The target is an EfeO-type cupredoxin-like domain-containing protein from a Candidatus Woesearchaeota archaeon.

Target sequence: MRRFAFVLLLVFLAACARQPAEPRPAENVTGETPVFLNPGYHEIVIKDFKYNPKSLTVYQGDRVKWINQMPFVKSVWIWGVEENFIISPGKSWSHIFTEPGFYKYRDRFAQDMEGNITVLPYEERPDIKAKLEAEQ

Starting minibinder: MKKARVYADGKLIMVLDVTDEGYVEGLENAEAPIDLEEFIEKEKEDAVKYGNIKNIEVEVVEE

Predicted complex (target, then binder):
Amino acid sequence: MRRFAFVLLLVFLAACARQPAEPRPAENVTGETPVFLNPGYHEIVIKDFKYNPKSLTVYQGDRVKWINQMPFVKSVWIWGVEENFIISPGKSWSHIFTEPGFYKYRDRFAQDMEGNITVLPYEERPDIKAKLEAEQ
Amino acid sequence: MKKARVYADGKLIMVLDVTDEGYVEGLENAEAPIDLEEFIEKEKEDAVKYGNIKNIEVEVVEE
Repeated sequence: MRRFAFVLLLVFLAACARQPAEPRPAENVTGETPVFLNPGYHEIVIKDFKYNPKSLTVYQGDRVKWINQMPFVKSVWIWGVEENFIISPGKSWSHIFTEPGFYKYRDRFAQDMEGNITVLPYEERPDIKAKLEAEQ
Repeated sequence: MKKARVYADGKLIMVLDVTDEGYVEGLENAEAPIDLEEFIEKEKEDAVKYGNIKNIEVEVVEE
């Protein structure tokens, strides 16, 4: 399904009839989103036909901003994702990574322009891990 | 499917996937399909506006 989902701000349908329901996990497109305290912010500069840095490690909830400093259209095309995110000259595009994983990507239009993002779980972020341990 | 190789002052800067109908692929967030001619016209404008690039050349090749 596309990222647009049924946004029914007023009505939530409960499917369970007779038992105490365990809370459903939040649906990624319409349910409550996880709260990531003080999310990180990272920049990737598109210059000299490269993503700088080429490899970036971030935490779940962090924002990554691609800044196109080339005079040509560039893009972020994540492997396995049909949609190609276009960035016009002098513009930027940002994305919040909510799912842990390893994300290879490339410029759809260049032959040898690749990068990657490693997204680590929120709970592994040192300040969060320390907070959770202090609260045990 | 065709490829369009785009050169700026002799340097290969893009290789575009172009449908048999002449539309550039990878522009899914556009309101409508954009044909190769329209795409290249925009690139030429940007190359002048944002770069000191004097020559954009396009070579269409079959794949």

All structures here are computed, so read every binding outcome as a prediction rather than a measurement.

## Step 1: M14P/E28D/Y50K

Does the binder triple mutation M14P/E28D/Y50K improve predicted binding, or is it a liability?

Result: It is a liability, and the starting design remains the parent, the best design so far. Neither design docks reliably, so contacts cannot explain the loss. Proline may disrupt strand 2, but the loop and helix mutations could also contribute.

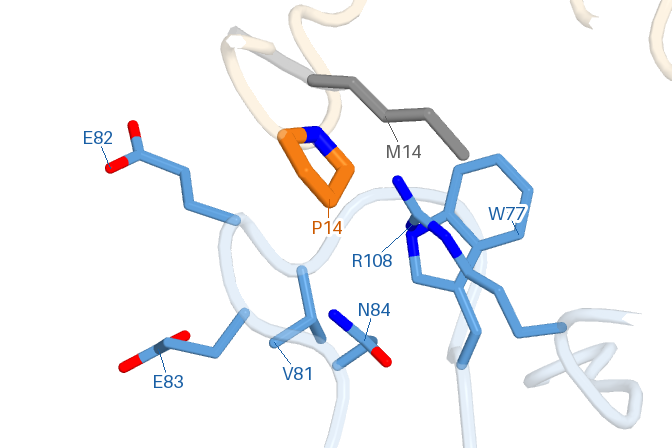
M14P near target W77, V81, E82, E83, N84 and R108, with the parent overlaid on the new pose (old side chain gray, new orange, target residues blue). These views use one predicted model apiece and draw its polar contacts as dashes; the description keeps to bonds found in a majority of the models.

## Step 2: L27A

Is L27A a help, a hindrance or neither for modelled binding?

Result: A hindrance, so the parent stays. The mutation trims a hydrophobic loop side chain, but with no dependable placement before or after, the cause is unclear.

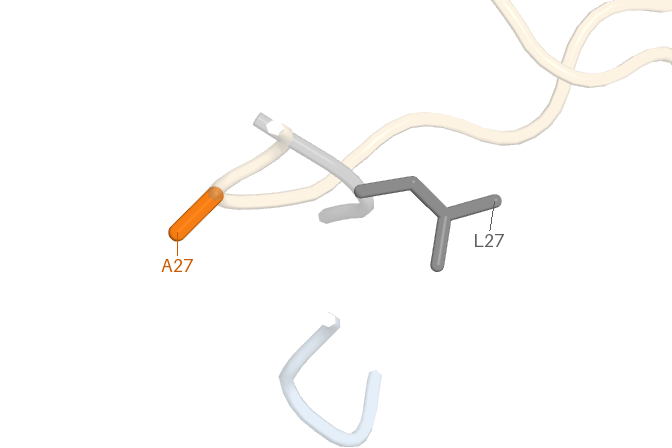
L27A, with the parent overlaid on the new pose and no target residue near enough to draw.

## Step 3: E25A/F39A/E43H

Is E25A/F39A/E43H a predicted improvement over the parent?

Result: No, it is a setback and is dropped. The binder loses a loop acid and, in helix 1, an aromatic ring and another acid. Docking remains uncertain and offers no explanation.

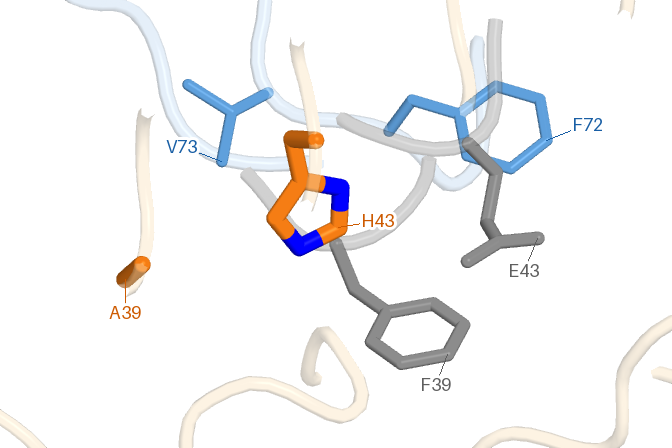
E43H and F39A near target F72 and V73, with the parent overlaid on the new pose.

## Step 4: I13V

Weaker or stronger: how is the binder with I13V expected to bind?

Result: Far stronger, and it becomes the parent. A well-defined complex appears, with V13 on binder strand 2 resting against target F49 and F72. Valine keeps isoleucine's strand-favoring branch but is a carbon smaller, which may help the strand settle against these rings.

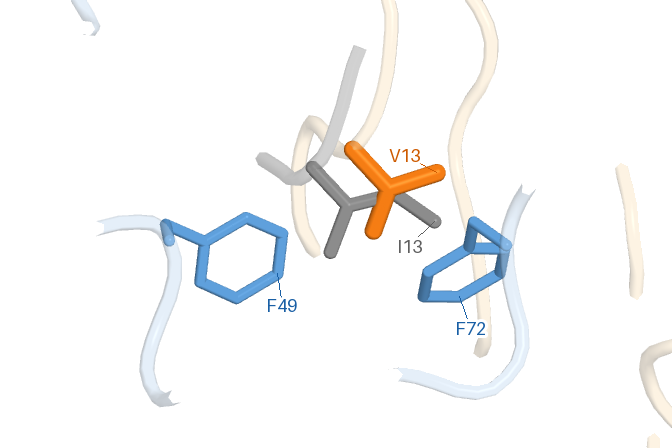
I13V beside target F49 and F72.

## Step 5: N29K/A30K/I53V

Is N29K/A30K/I53V predicted to bind more tightly than the parent?

Result: No, much more weakly, and the parent stands. In the parent's loops, N29 hydrogen-bonds to target E83, I53 lies against target P71 and F72, and A30 makes no lasting contact. The variant has no reliable placement. Added positive charge or the shorter reach of valine could be responsible.

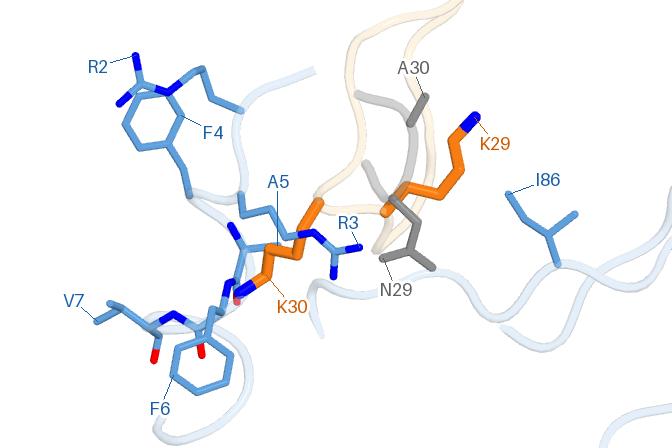
N29K and A30K overlaid on the parent's pose, with target R2, R3, F4, A5, F6, V7 and I86.

## Step 6: L27A/A32Y/I34E

What does L27A/A32Y/I34E do to computed affinity?

Result: It raises it, and all three loop mutations carry forward. Binder Y32 reaches target V73 and I86, where alanine had no stable contact. A27 only grazes target I86 and F109, which leucine pressed against, and position 34 stays unengaged. Binder F39 gains target F109, while binder E28 loses its salt bridge to target R108 and binder N29 its hydrogen bond to target E83.

Tyrosine covering a hydrophobic patch is a plausible source of the gain, but no variant isolates it.

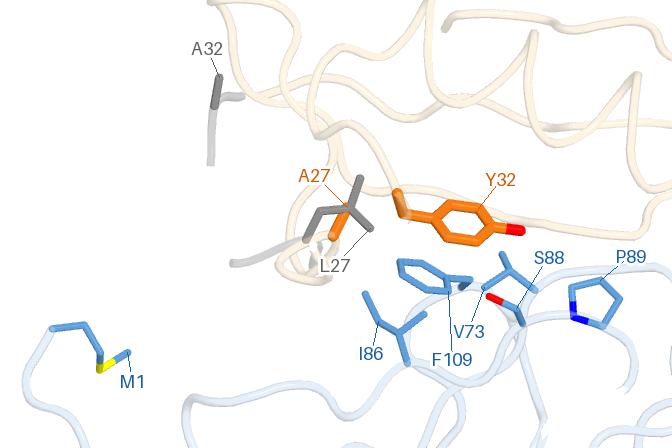
L27A and A32Y with target M1, V73, I86, S88, P89 and F109.

## Step 7: A8K/E25D/D46N

Does A8K/E25D/D46N improve modelled binding, or is it a liability?

Result: It is a severe liability and is discarded. In the parent, A8 on strand 1 meets target F72, loop residue E25 forms a salt bridge with target R108, and helix residue D46 touches target P89. The variant no longer docks convincingly. Lysine may crowd the ring, or aspartate may fall short of the arginine.

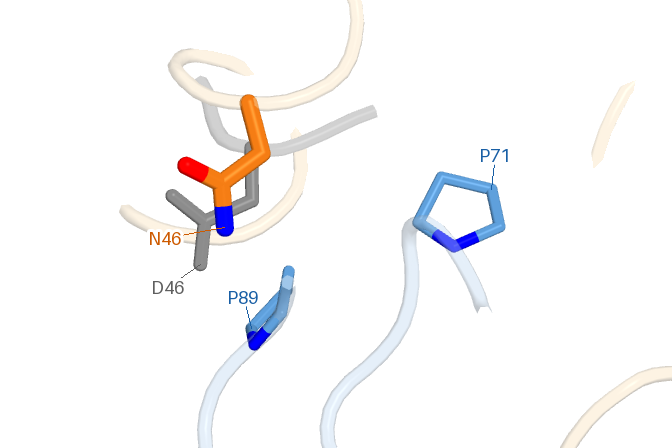
D46N overlaid on the parent's pose, near target P71 and P89.

## Step 8: M14I

What is the verdict on M14I: a help, a hindrance or neither for predicted binding?

Result: A major hindrance, so methionine stays. From binder strand 2, M14 lies against target F72 and V73, and the defined binding mode disappears with isoleucine. Both are hydrophobic, which suggests that the site needs methionine's long, flexible, unbranched shape.

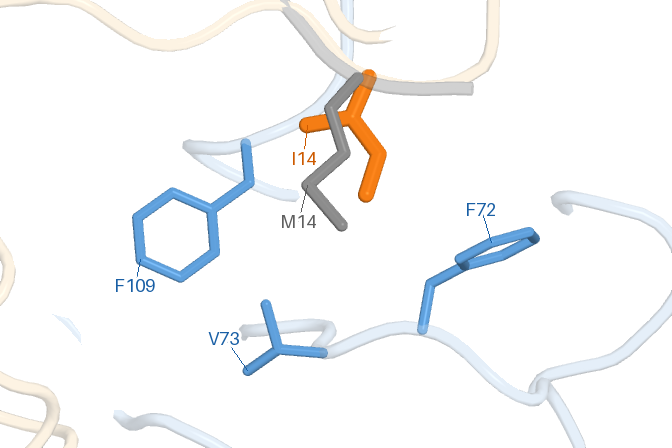
M14I overlaid on the parent's pose, near target F72, V73 and F109.

## Step 9: V13I/A27L/Y32L

Is V13I/A27L/Y32L expected to improve on the parent?

Result: No, it falls far behind and is not kept. Binder I13 still meets target F49 and F72, and L27 leans on target F109, but L32 retains target V73 without I86. Binder F39 loses target V73 and F109, while binder M14 picks up the latter. The loss agrees with the preference for valine in step 4, though any of these mutations may contribute.

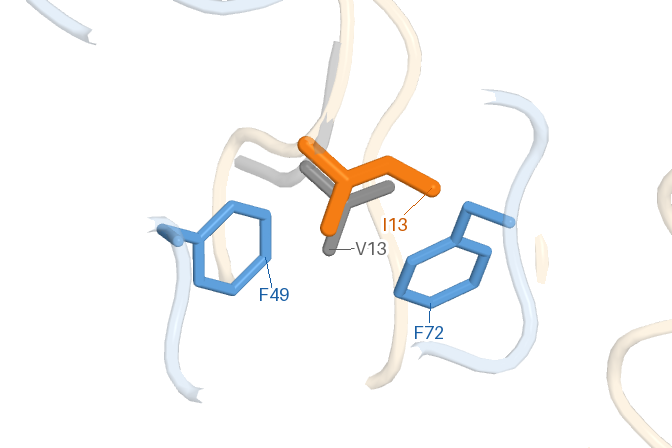
V13I beside target F49 and F72.

## Step 10: L16I

Weaker or stronger: what is the prediction for L16I?

Result: Stronger, and this is the new parent. On binder strand 2, L16 contacts target F109, whereas I16 has no persistent target partner. Binder F39 also loses target V73. These contacts do not explain the gain; perhaps the β-branched isoleucine steadies the strand.

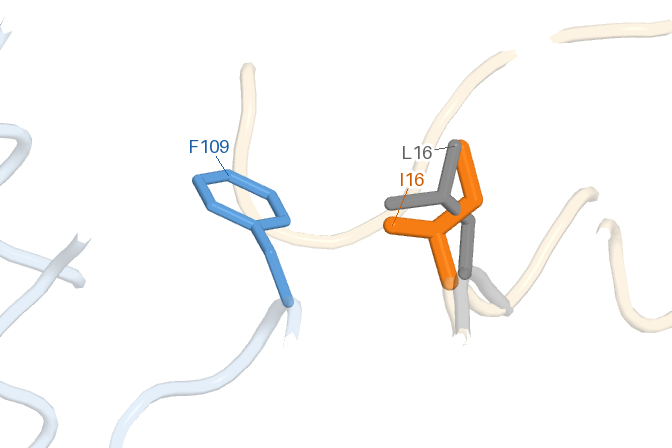
L16I near target F109.

## Step 11: A27L/E43S/A47F

Is A27L/E43S/A47F modelled to bind more tightly than the parent?

Result: No, far more weakly, so the parent is retained. In binder helix 1, E43 rests on target V73 and hydrogen-bonds to its backbone; serine does neither. Binder F47 engages target P71 and F72 more fully than alanine does, and L27 gains packing against target F109 as binder F39 loses it. The new hydrophobic contacts may fail to repay the lost hydrogen bond.

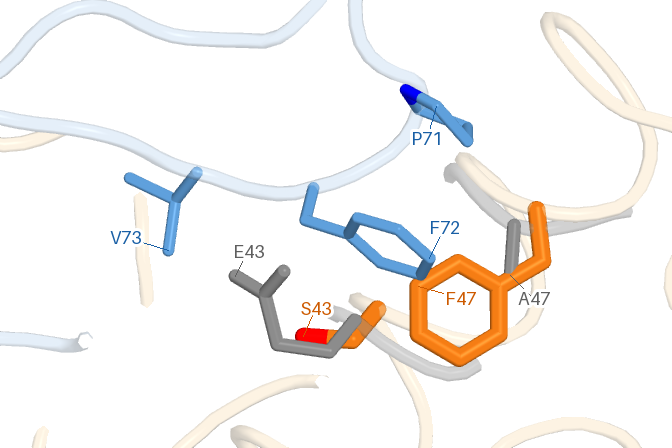
A47F and E43S with target P71, F72 and V73.

## Step 12: E43K

What does E43K do to predicted affinity?

Result: It lowers it sharply, and glutamate stays. The variant cannot be placed with confidence. Lysine's side chain cannot accept a hydrogen bond from the target V73 backbone, and it may repel target K74. A need for glutamate's reach and acceptor oxygens would also fit the earlier histidine and serine variants.

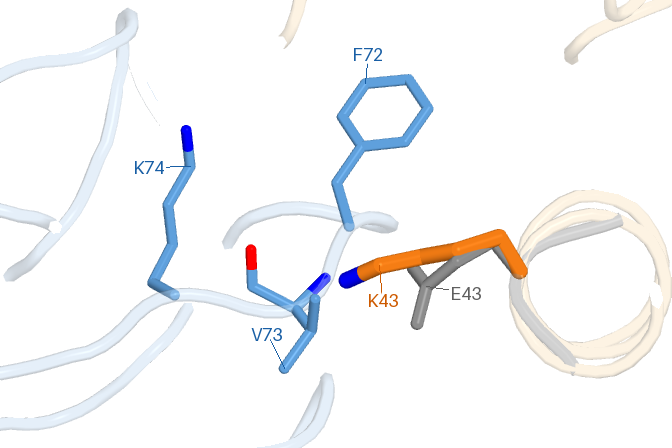
E43K overlaid on the parent's pose, near target F72, V73 and K74.

## Step 13: R5H/L12N/G26Y

Does R5H/L12N/G26Y improve computed binding, or is it a liability?

Result: It is a large liability, leaving the parent unchanged. Binder strand positions 5 and 12 skim target Q111 before and after. Y26 keeps the loop's backbone hydrogen bond to target N84 and adds hydrogen bonding and packing with target R108. Binder M14 and N29 gain target F109 and I86, respectively. These additions do not explain the loss; the loop may need glycine's backbone freedom.

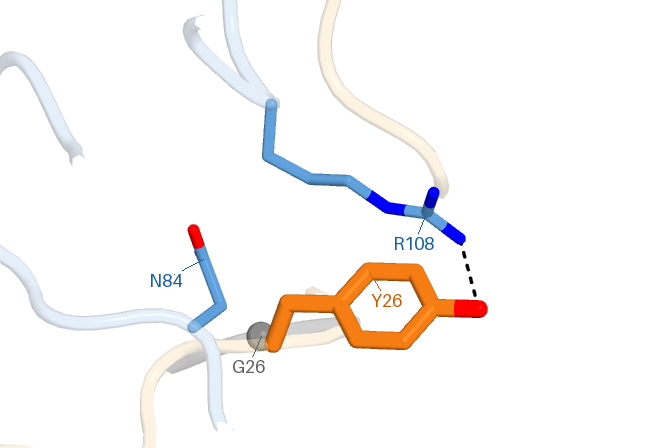
G26Y near target N84 and R108, with the parent overlaid on the new pose.

## Step 14: L12M

Is L12M a help, a hindrance or neither for expected binding?

Result: Neither, really, and the parent keeps leucine. Either side chain on binder strand 2 only brushes target Q111, so this conservative swap probably has little to alter.

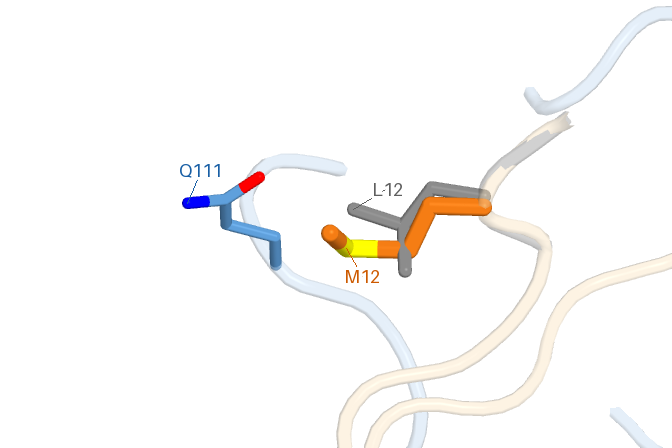
L12M beside target Q111.

## Step 15: I16H/I53V/I56M

Is I16H/I53V/I56M an improvement in predicted binding?

Result: No, it is much worse and is set aside. The binder docks differently, with H16 against target P39. Its loop position 53 loses target F72, and position 56 on strand 3 trades a glancing contact with that ring for one with target I96. I53V also appears in the losing variant of step 5, but has not been tested alone.

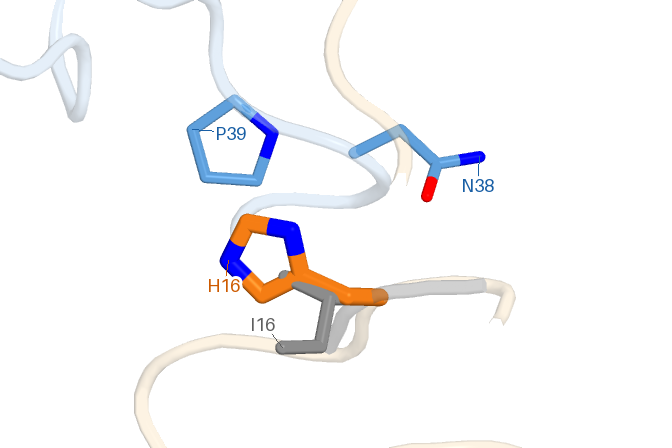
I16H near target N38 and P39, with the parent overlaid on the new pose.

## Step 16: F39L

Weaker or stronger: how is the binder with F39L modelled to bind?

Result: Far weaker, so phenylalanine stays. F39 on binder helix 1 sits against target F109, and the leucine variant finds no dependable binding mode. The aromatic ring's size and flat face probably matter beyond hydrophobicity alone.

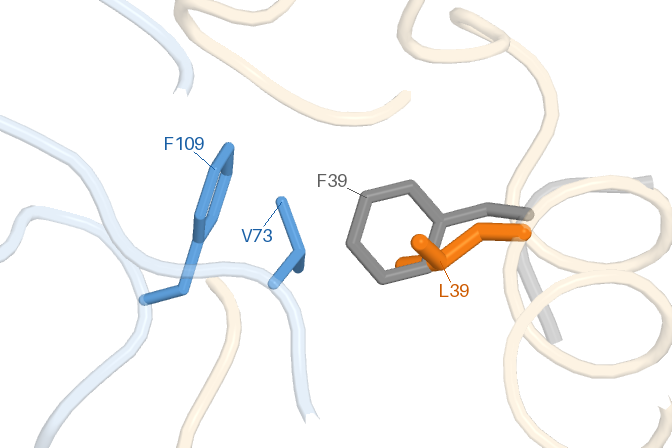
F39L overlaid on the parent's pose, near target V73 and F109.

## What this target wants

The best design comes from step 10. It carries I13V/L16I/L27A/A32Y/I34E and is predicted to bind far better than the start, with a confidently modelled interface.

Final sequence: MKKARVYADGKLVMVIDVTDEGYVEGAENAEYPEDLEEFIEKEKEDAVKYGNIKNIEVEVVEE

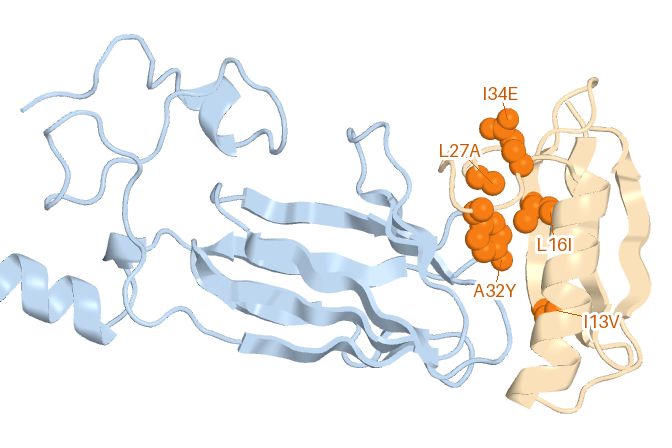
The final complex, with the target pale blue, the binder pale orange and side chains that differ from the start as orange spheres.

The predictions favor closely fitted hydrophobic side chains around target F72: binder A8, V13, M14 and I53. Valine is preferred to isoleucine at 13, as is methionine at 14. Binder K11 and V13 cover target F49, while binder V15 pairs backbone to backbone with target F109 and rests against Q111. Aromatics suit the neighboring surface, with binder Y32 on target V73 and I86, F39 on target F109, and Y50 on target P71 and P89. Binder D46 also meets that last proline, and isoleucine is favored over leucine at 16 despite lacking a steady contact.

The favored polar anchors are binder E43 to the target V73 backbone, binder E25 to target R108, and the binder G26 backbone to target N84.

The predictions argue most clearly against M14I, F39L and E43K, each very costly alone. Combined mutations also suggest caution about lysine at binder position 8, bulk at 26 and shorter side chains at 25 or 53. Extra contacts do not by themselves mean stronger predicted binding.